The target is a transcriptional regulator of the MerR family from Actinomycetes. Its binding site is mostly helical, combining a long stretch of nonpolar side chains with a neighboring patch that includes basic residues and a short loop. All the structures and binding outcomes described here come from computation, and none has been measured.

The target sequence is: MDTSVNGIADSAGELRDDRSVPRYQIGTVAERTALSHNTLRHWHEAGLVSPSGRSEGGFRLYSDADIERILVIRRMKPIGFTLEQMQQLLDVLDVLQSDESGPEDRATARATLQEFAQQTRQSVDRIRRHLAYGTEFAALLADLLRASEPGDPPTS

The starting design, a 64-residue minibinder with two helices joined by a loop, is: GISREKLEKFRDELIDYLDAGRKYVEVLEAYLKGEVSDEELEFAREDAAETMREMIAAYEKLIR

Predicted complex (target, then binder):
């Protein structure tokens, strides 16, 4: 098989075309992303991730780049990002991945990506602070219970 | 009413929740770095949720 058949040959095809080639039906995508068919279908219907092509028989096909986008969105769900924020992140990634984007558009996209990274850190930090307060409260309860044991000197 | 036994139960459940919560945060941070699987994150999340439910139940009995 000649490497020039699909335009991705090592001698001439070092471009990103291979990652954009539609290859995988939804079942393979579900397996690789650990997501249900229903979730993938929902994200497609919401306009979040669309299959990049179709097979000869009309089946939806996803590319490696599509799978990468799905994996990014999957990671956003546990930290509470909305579908709208997920779409905004994907738009940013599209700008950064396109050879046709200008320097100003790329700079704006990178700044937006940094804002998402900061929001993620802030969300995790908020959970940490909540747990730290709870830990201090648990220590107070332990002290009060110890101080009120029968026979112990009162401290309150 | 409030009793020492109910308060001790609530304290124990609160500690269990806080332990599960701290574990969840550690797993979440590792997940965001790509170091743990979705299954590990879901297990940690569910464990924290279960301990939270148990803590809330103990609190409701404490103040009843």
């Amino acid at each position: 098989m000649d490497t020039s058949v699909n335009g991705i040959a090592d001698s001439a095809g070092e471009l990103r075309d291979d990652r954009s080639v539609p290859r995988y039906q939804i079942g393979t995508v579900a397996e690789r992303t650990a997501l249900s068919h229903n979730t993938l279908r929902h994200w497609h219907e919401a306009g979040l991730v669309s299959p990049s092509g179709r097979s000869e028989g009309g089946f939806r096909l996803y590319s490696d780049a599509d799978i990468e986008r799905i994996l990014v969105i999957r990671r956003m769900k546990p930290i509470g990002f909305t579908l709208e924020q997920m779409q905004q992140l994907l738009d940013v990634l599209d700008v950064l991945q396109s050879d046709e984007s200008g320097p100003e558009d790329r700079a704006t996209a990178r700044a937006t990506l940094q804002e998402f990274a900061q929001q993620t850190r802030q969300s995790v930090d908020r959970i940490r602070r909540h747990l730290a307060y709870g830990t201090e409260f648990a220590a107070l309860l332990a002290d009060l219970l110890r101080a009120s044991e029968p026979g112990d000197p009162p401290t309150s | 009413g409030i009793s020492r036994e109910k308060l001790e139960k609530f304290r124990d459940e609160l500690i269990d929740y806080l332990d599960a919560g701290r574990k969840y945060v550690e797993v979440l941070e590792a997940y965001l770095k790509g170091e743990v699987s979705d299954e590990e994150l879901e297990f940690a999340r569910e464990d924290a949720a279960e301990t939270m439910r148990e803590m809330i139940a103990a609190y409701e009995k404490l103040i009843r």

Each trial mutates the incumbent, meaning the best binder so far, and is judged against it.

What happens when Arg11→Tyr is made in the binder's first helix?

Prediction: The variant scores above the starting design and becomes the incumbent. Arg11 lies against the target's Leu141, Ala142 and Leu145. Tyrosine keeps the latter two and trades Leu141 for Ala138. This surface is nonpolar, so an aromatic ring plausibly suits it better than a flexible, charged side chain, although contacts also shift farther along the binder.

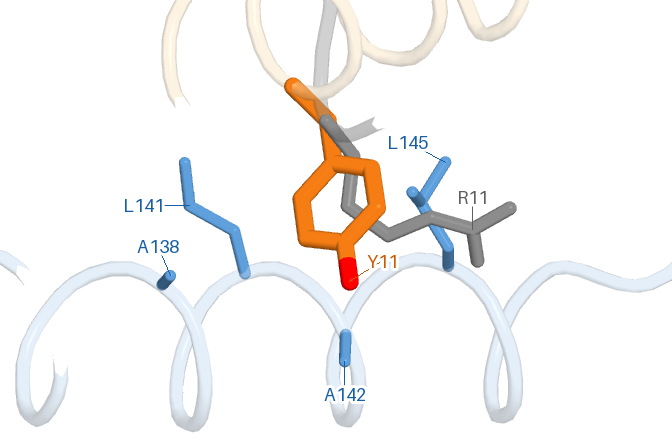
Arg11→Tyr is shown with the old side chain in gray, the new one in orange, and target residues Ala138, Leu141, Ala142 and Leu145 in blue. The close-ups each come from a single predicted structure, whose polar contacts are dashed; the description keeps to bonds found in a majority of the models.

How does Val36→Leu, in the binder's loop, fare?

Prediction: Predicted binding is much weaker, so Val36 stays. Valine only grazes the target's Ala34 and Arg74, and leucine finds no lasting contact. Nearby, binder Tyr31 and Asp38 lose hydrogen bonds to the backbone of target Arg74 and Ser36, respectively. The mutation may therefore act indirectly, by changing how the loop positions its neighbors.

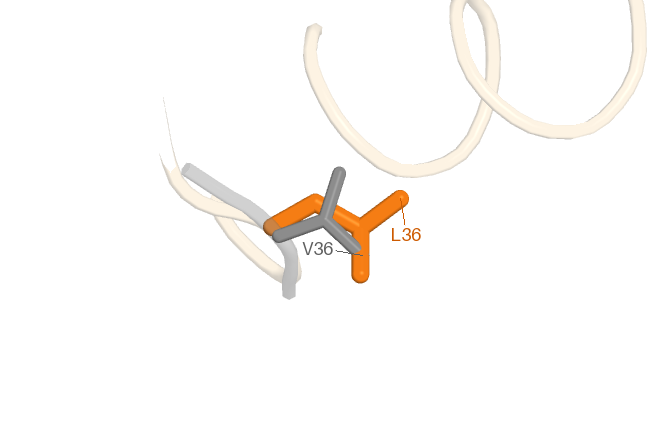
Val36→Leu is shown with the old binder laid onto the new pose and no target residue near enough to draw.

What do Arg4→Ile, Tyr11→Trp, Arg22→Glu and Asp38→Glu do together?

Prediction: The set is computed to be highly unfavorable and is dropped. In the incumbent, Arg4 hydrogen-bonds to target Leu145 and Ser148, Arg22 to target Thr135, and Asp38 to target Ala34, Ser36 and Thr39, while Tyr11 covers a nonpolar patch. The variant cannot be placed reliably, so its contacts are unknown. Lost arginine bonds or tryptophan's bulk could contribute, but no single mutation can be blamed.

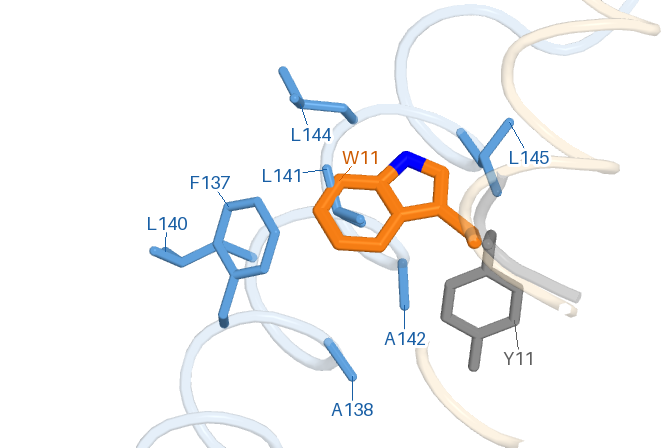
Tyr11→Trp is overlaid on the earlier design's pose, among target residues including Ala138, Leu141, Ala142 and Leu145.

And if Tyr11→Lys, Arg22→Tyr, Asp38→Glu and Met52→Glu are combined?

Prediction: Predicted binding is about the same, and the incumbent stands. Lys11 rests against target Leu141, Ala142 and Leu145. Tyr22 preserves the hydrogen bond to target Thr135 and adds contact with Leu131. Glu38 gains a salt bridge to target Lys77 but gives up hydrogen bonds, including those to Ala34 and Thr39. Binder position 52 has no steady contact in either form. Gains and losses may cancel.

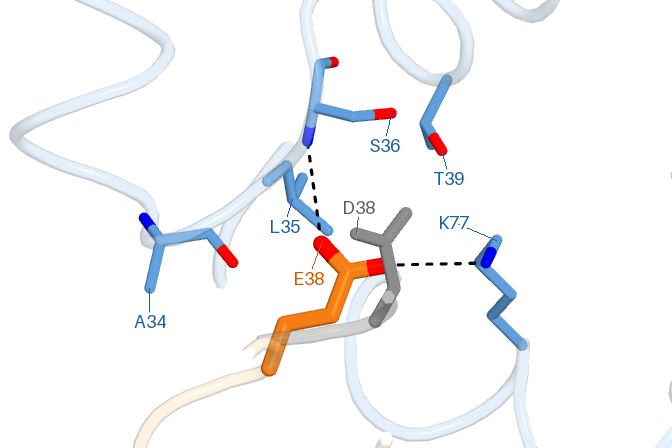
Asp38→Glu is shown beside target Ala34, Leu35, Ser36, Thr39 and Lys77.

What comes of reversing a charge with Glu8→Lys?

Prediction: The mutation is predicted to be tolerated, with no clear gain, and is not adopted. Either side chain leans from the first helix onto target Leu145. That contact probably uses the hydrocarbon stem they share, leaving the charge at the tip with little influence.

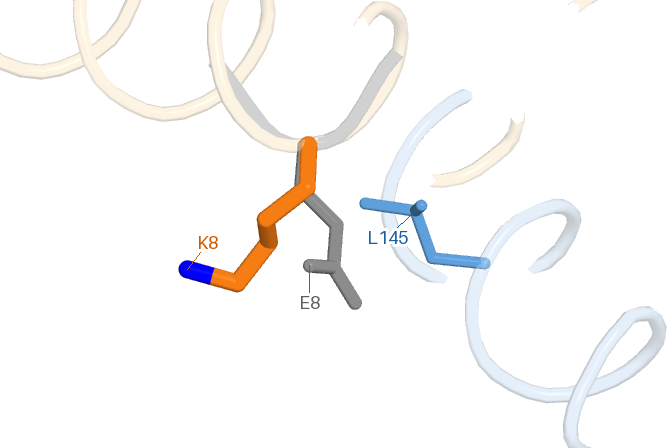
Glu8→Lys appears next to target Leu145, with the old binder laid onto the new pose.

How does the first helix respond to Val25→Ala?

Prediction: The variant scores far below the incumbent and is discarded. Valine fits against target Ile127 and Arg128, whereas alanine only skims Ile127 and Leu131. No other contacts change, which suggests that valine's branched side chain fills a space that a lone methyl group cannot.

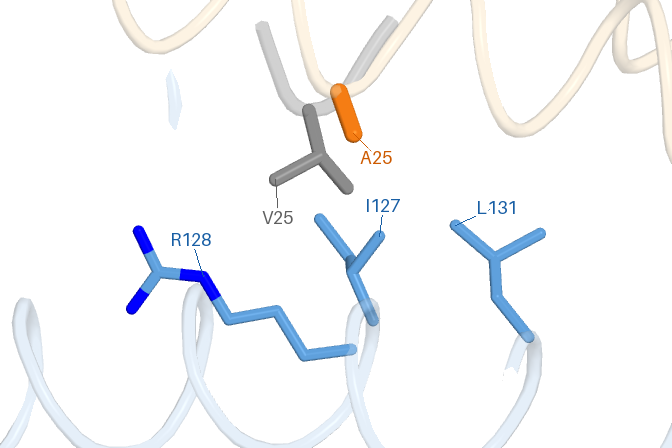
Val25→Ala is shown facing target Ile127, Arg128 and Leu131.

What is the effect of Leu7→Ile, Tyr17→Asp, Tyr31→Trp and Leu32→Phe?

Prediction: Together they are predicted to be severely damaging, and none is kept. All sit in the first helix. Beforehand, Leu7 touches target Leu145, Tyr17 hydrogen-bonds to target His130, Tyr31 meets target Arg74 and Pro78, and Leu32 meets target Arg75 and Thr120. No dependable pose emerges afterward. Crowding by the enlarged neighbors is one possible cause and removal of the Tyr17 ring another, but the trial cannot separate them.

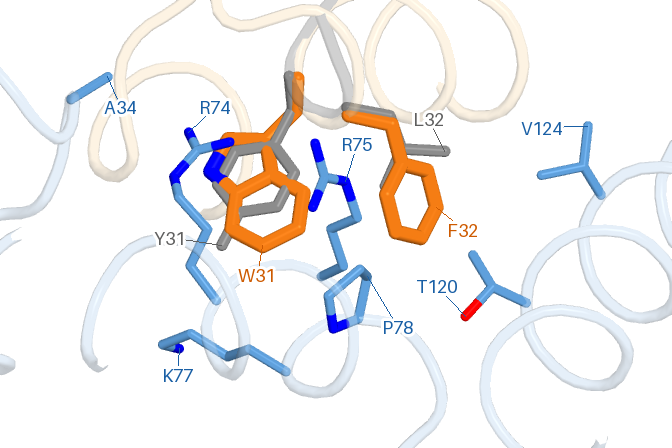
Tyr31→Trp and Leu32→Phe are overlaid on the earlier pose, near target residues including Arg74, Arg75, Pro78 and Thr120.

What does Leu18→Trp do in the middle of the first helix?

Prediction: This design is predicted to bind far more weakly, so leucine remains. Leu18 nestles against target Leu131 and Gly134. Since glycine has no side chain, the binder can approach the target helix closely there, and tryptophan may be too large for that fit. The variant's placement is too uncertain to confirm this.

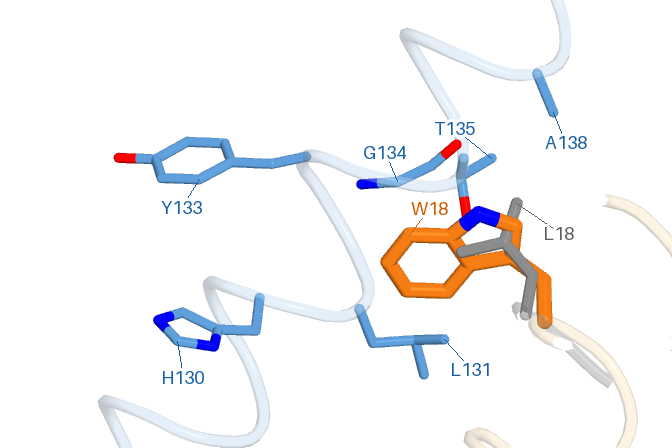
Leu18→Trp is shown with target residues including His130, Leu131, Gly134 and Thr135.

What about Gly34→Leu in the binder's loop?

Prediction: Predicted binding is stronger, and Leu34 joins Tyr11 in the incumbent. Glycine hardly reaches the target's Ala34 and Arg74. Leucine settles against target Leu71 and Arg74, probably burying nonpolar surface on the leucine and the arginine's stem. That appears to outweigh the packing lost between binder Val25 and target Arg128, and between binder Asp38 and target Ser36.

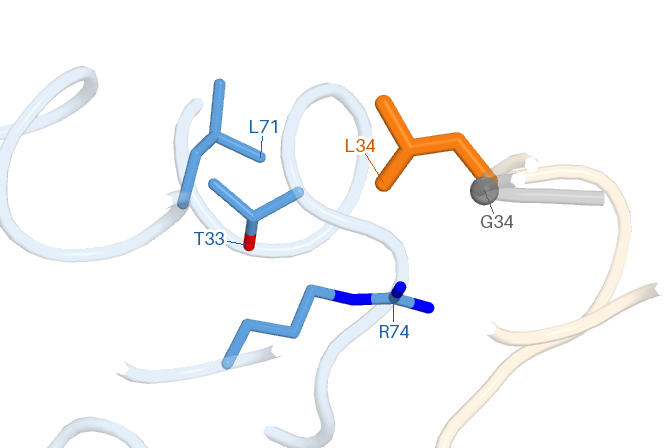
Gly34→Leu is shown beside target Thr33, Leu71 and Arg74.

How do Glu8→Lys, Glu13→Lys, Arg22→Tyr and Asp38→Glu fare as a group?

Prediction: The combination is computed to be favorable, and all four mutations are carried forward. Lys8 still touches target Leu145, and position 13 makes no steady contact before or after. Tyr22 retains the hydrogen bond to target Thr135 while lying against Leu131 and bonding to its backbone. The longer Glu38 forms a salt bridge with target Lys77, this time keeping the hydrogen bonds to Ala34, Ser36 and Thr39. These additions could explain the gain, but no mutation is isolated, and Tyr22 and Glu38 also occur in the earlier combination that scores level.

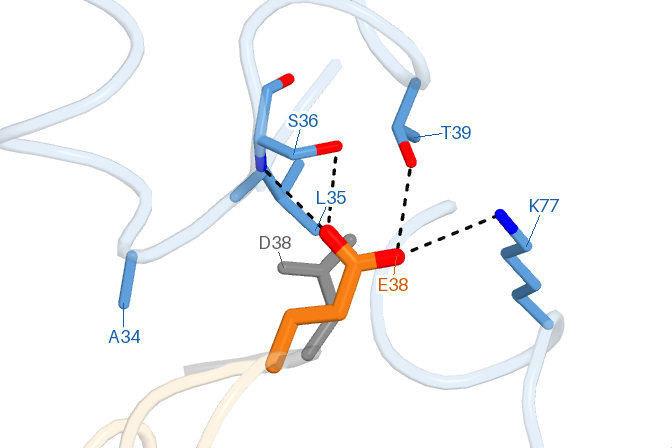
Asp38→Glu is shown among target Ala34, Leu35, Ser36, Thr39 and Lys77.

What follows from Arg4→Ala, Tyr11→Leu, Leu32→Ala and Leu34→Ile?

Prediction: The variant scores far below the incumbent and is set aside. Ala4 forfeits arginine's hydrogen bonds to target Leu145 and Ser148 and its salt bridge to Glu149. Ala32 scarcely reaches target Arg75, and Ile34 keeps target Leu71 but loses Thr33 and Arg74. Leu11 still covers the tyrosine's patch and adds target Leu141. The loss plausibly reflects an interface thinned in several places at once.

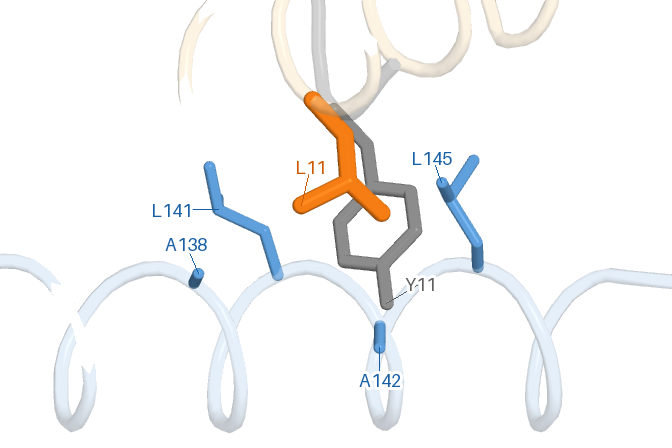
Tyr11→Leu is shown against target Ala138, Leu141, Ala142 and Leu145.

What if Leu34→Gly restores the original loop residue?

Prediction: The reversal is predicted to be very damaging, so Leu34 stays. Contacts with target Thr33, Leu71 and Arg74 disappear, as do backbone hydrogen bonds from binder Leu32 to target Arg75 and from binder Val36 to target Arg74. Leucine may thus steady the loop as well as cover the target.

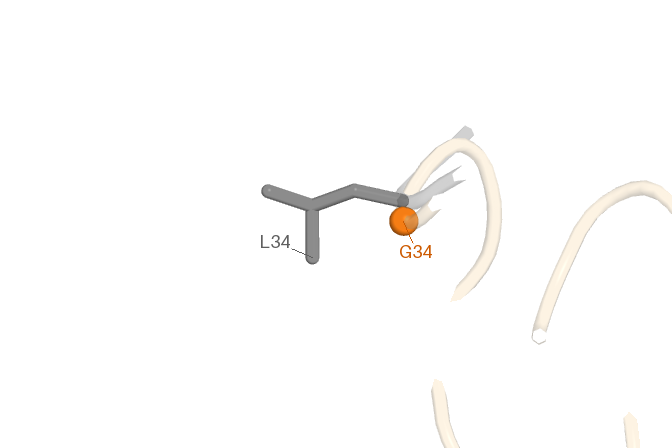
Leu34→Gly is shown with the old binder laid onto the new pose and no target residue within drawing range.

Where do Leu28→Gln, Leu34→Tyr, Leu41→Thr and Arg45→Gln leave the design?

Prediction: Predicted binding is far weaker, and the incumbent is unchanged. Leu28 and Leu41 meet target Pro78, one from each binder helix. Gln28 still touches it, but Thr41 does not. Tyr34 retains target Leu71 and Arg74 while losing Thr33, and position 45 has no stable contact either way. More polar surroundings for the proline ring may be costly, though the loop mutation could also contribute.

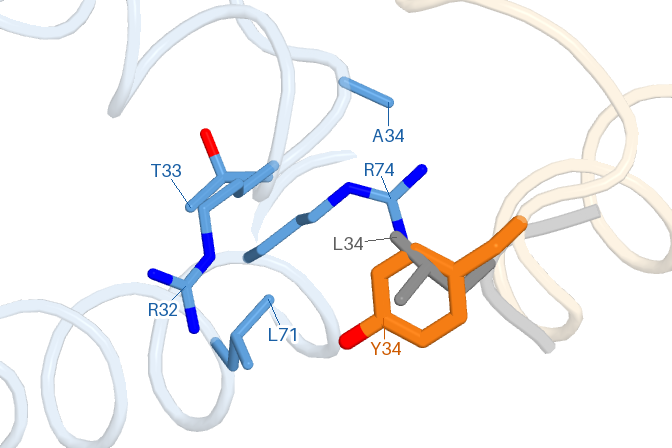
Leu34→Tyr is shown near target Arg32, Thr33, Ala34, Leu71 and Arg74.

What results from Tyr22→Phe, Leu28→Tyr, Val36→Ala and Glu38→Gln?

Prediction: This set is computed to be unfavorable and is not kept. Phe22 still touches target Leu131 but loses the hydrogen bonds to it and to Thr135. Neutral Gln38 retains only contact with target Leu35, without glutamate's salt bridge or hydrogen bonds. Tyr28 adds target Val124 to its Pro78 contact, and Ala36 preserves the backbone bond to target Arg74. The missing polar interactions are a likely explanation, although their shares are unknown.

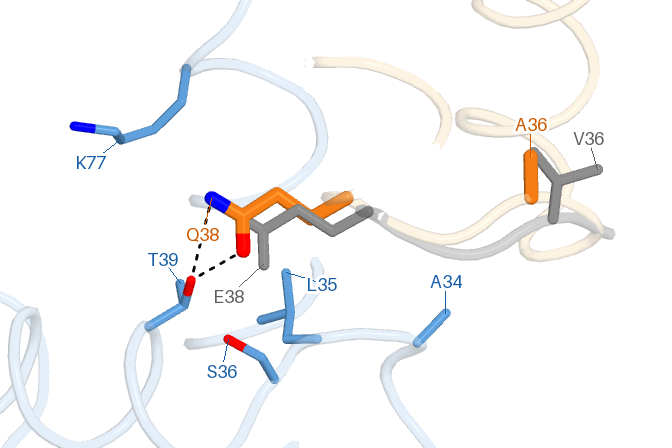
Glu38→Gln and Val36→Ala are shown with target Ala34, Leu35, Ser36, Thr39 and Lys77.

How does the second helix respond to Leu41→Tyr?

Prediction: The design is predicted to bind much more weakly, and Leu41 is retained. Both residues touch target Pro78, so that contact alone does not explain the drop. Elsewhere, binder Tyr31 and Leu32 lose hydrogen bonds to target Arg74 and Arg75, and binder Glu38 loses its salt bridge to target Lys77. The larger ring may push this region out of alignment.

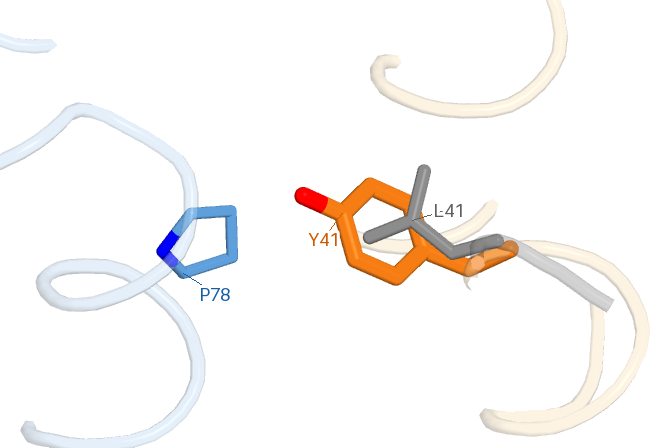
Leu41→Tyr is shown next to target Pro78.

What happens when Tyr31→Phe removes a hydroxyl near the end of the first helix?

Prediction: The variant scores about level with the incumbent, which stays. Phenylalanine maintains contact with target Arg74 and Pro78 and adds Leu35. The hydrogen bond to the target's Arg74 backbone goes, along with backbone bonds from binder Leu32 and Val36. The ring seems to matter more than the hydroxyl, or the added packing may compensate.

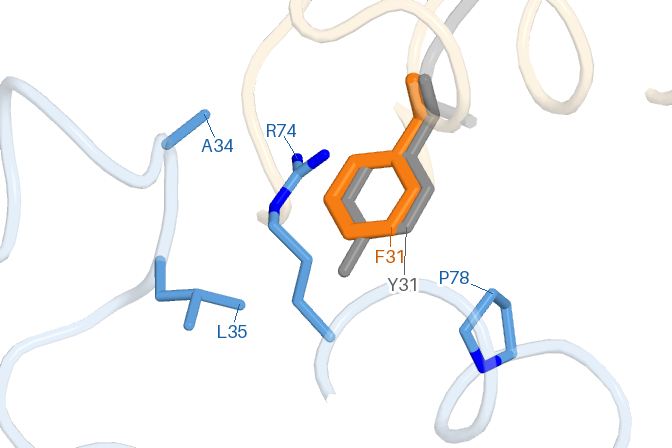
Tyr31→Phe is shown among target Ala34, Leu35, Arg74 and Pro78.

And what does Tyr22→Phe do on its own?

Prediction: Predicted binding is weaker, so Tyr22 remains. The ring still lies against target Leu131, but the hydrogen bonds to that residue's backbone and to Thr135 vanish. With no other contacts changing, the hydroxyl appears to be useful here. Its removal may also account for some of the loss in the earlier set containing Phe22.

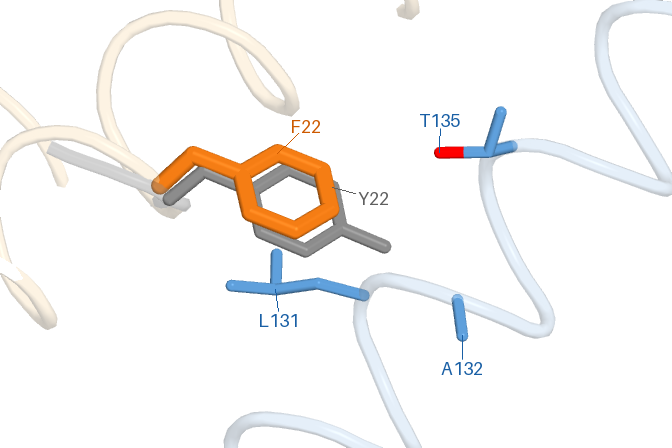
Tyr22→Phe is shown beside target Leu131, Ala132 and Thr135.

Which design is best overall?

It carries Glu8→Lys, Arg11→Tyr, Glu13→Lys, Arg22→Tyr, Gly34→Leu and Asp38→Glu. It scores far above the starting design, and its interface is modelled with confidence.

Its sequence is: GISREKLKKFYDKLIDYLDAGYKYVEVLEAYLKLEVSEEELEFAREDAAETMREMIAAYEKLIR

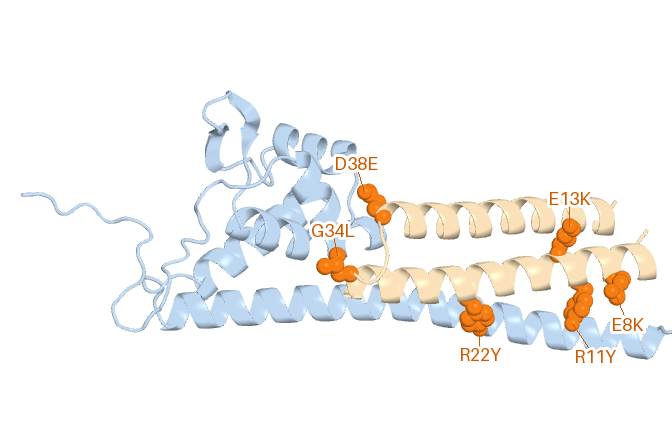
The whole final complex is shown with the target in pale blue, the binder in pale orange, and side chains that differ from the start as orange spheres.

What does this target want from a binder?

The predictions favor a closely fitted nonpolar face. Binder Leu7, Phe10, Tyr11, Leu14, Leu18 and Val25 follow the target helix from Leu145 to Ile127, although Phe10 and Leu14 are never varied. Around the binder's loop, the favored arrangement places Leu34 against target Leu71 and Arg74, with Leu28, Leu41 and a tyrosine or phenylalanine at position 31 around target Pro78.

They also favor polar groups with specific partners, most clearly the binder's Tyr22 hydroxyl at target Leu131 and Thr135. Binder Arg4 pairs with target Glu149 and binder Glu38 with target Lys77, though support for these comes only from combined mutations. Binder position 8 accepts either charge.

The changes to avoid, according to the predictions, are shrinking binder Val25 or Leu34, placing bulky aromatics at positions 18 or 41, swapping Val36 for leucine, and removing the Tyr22 hydroxyl.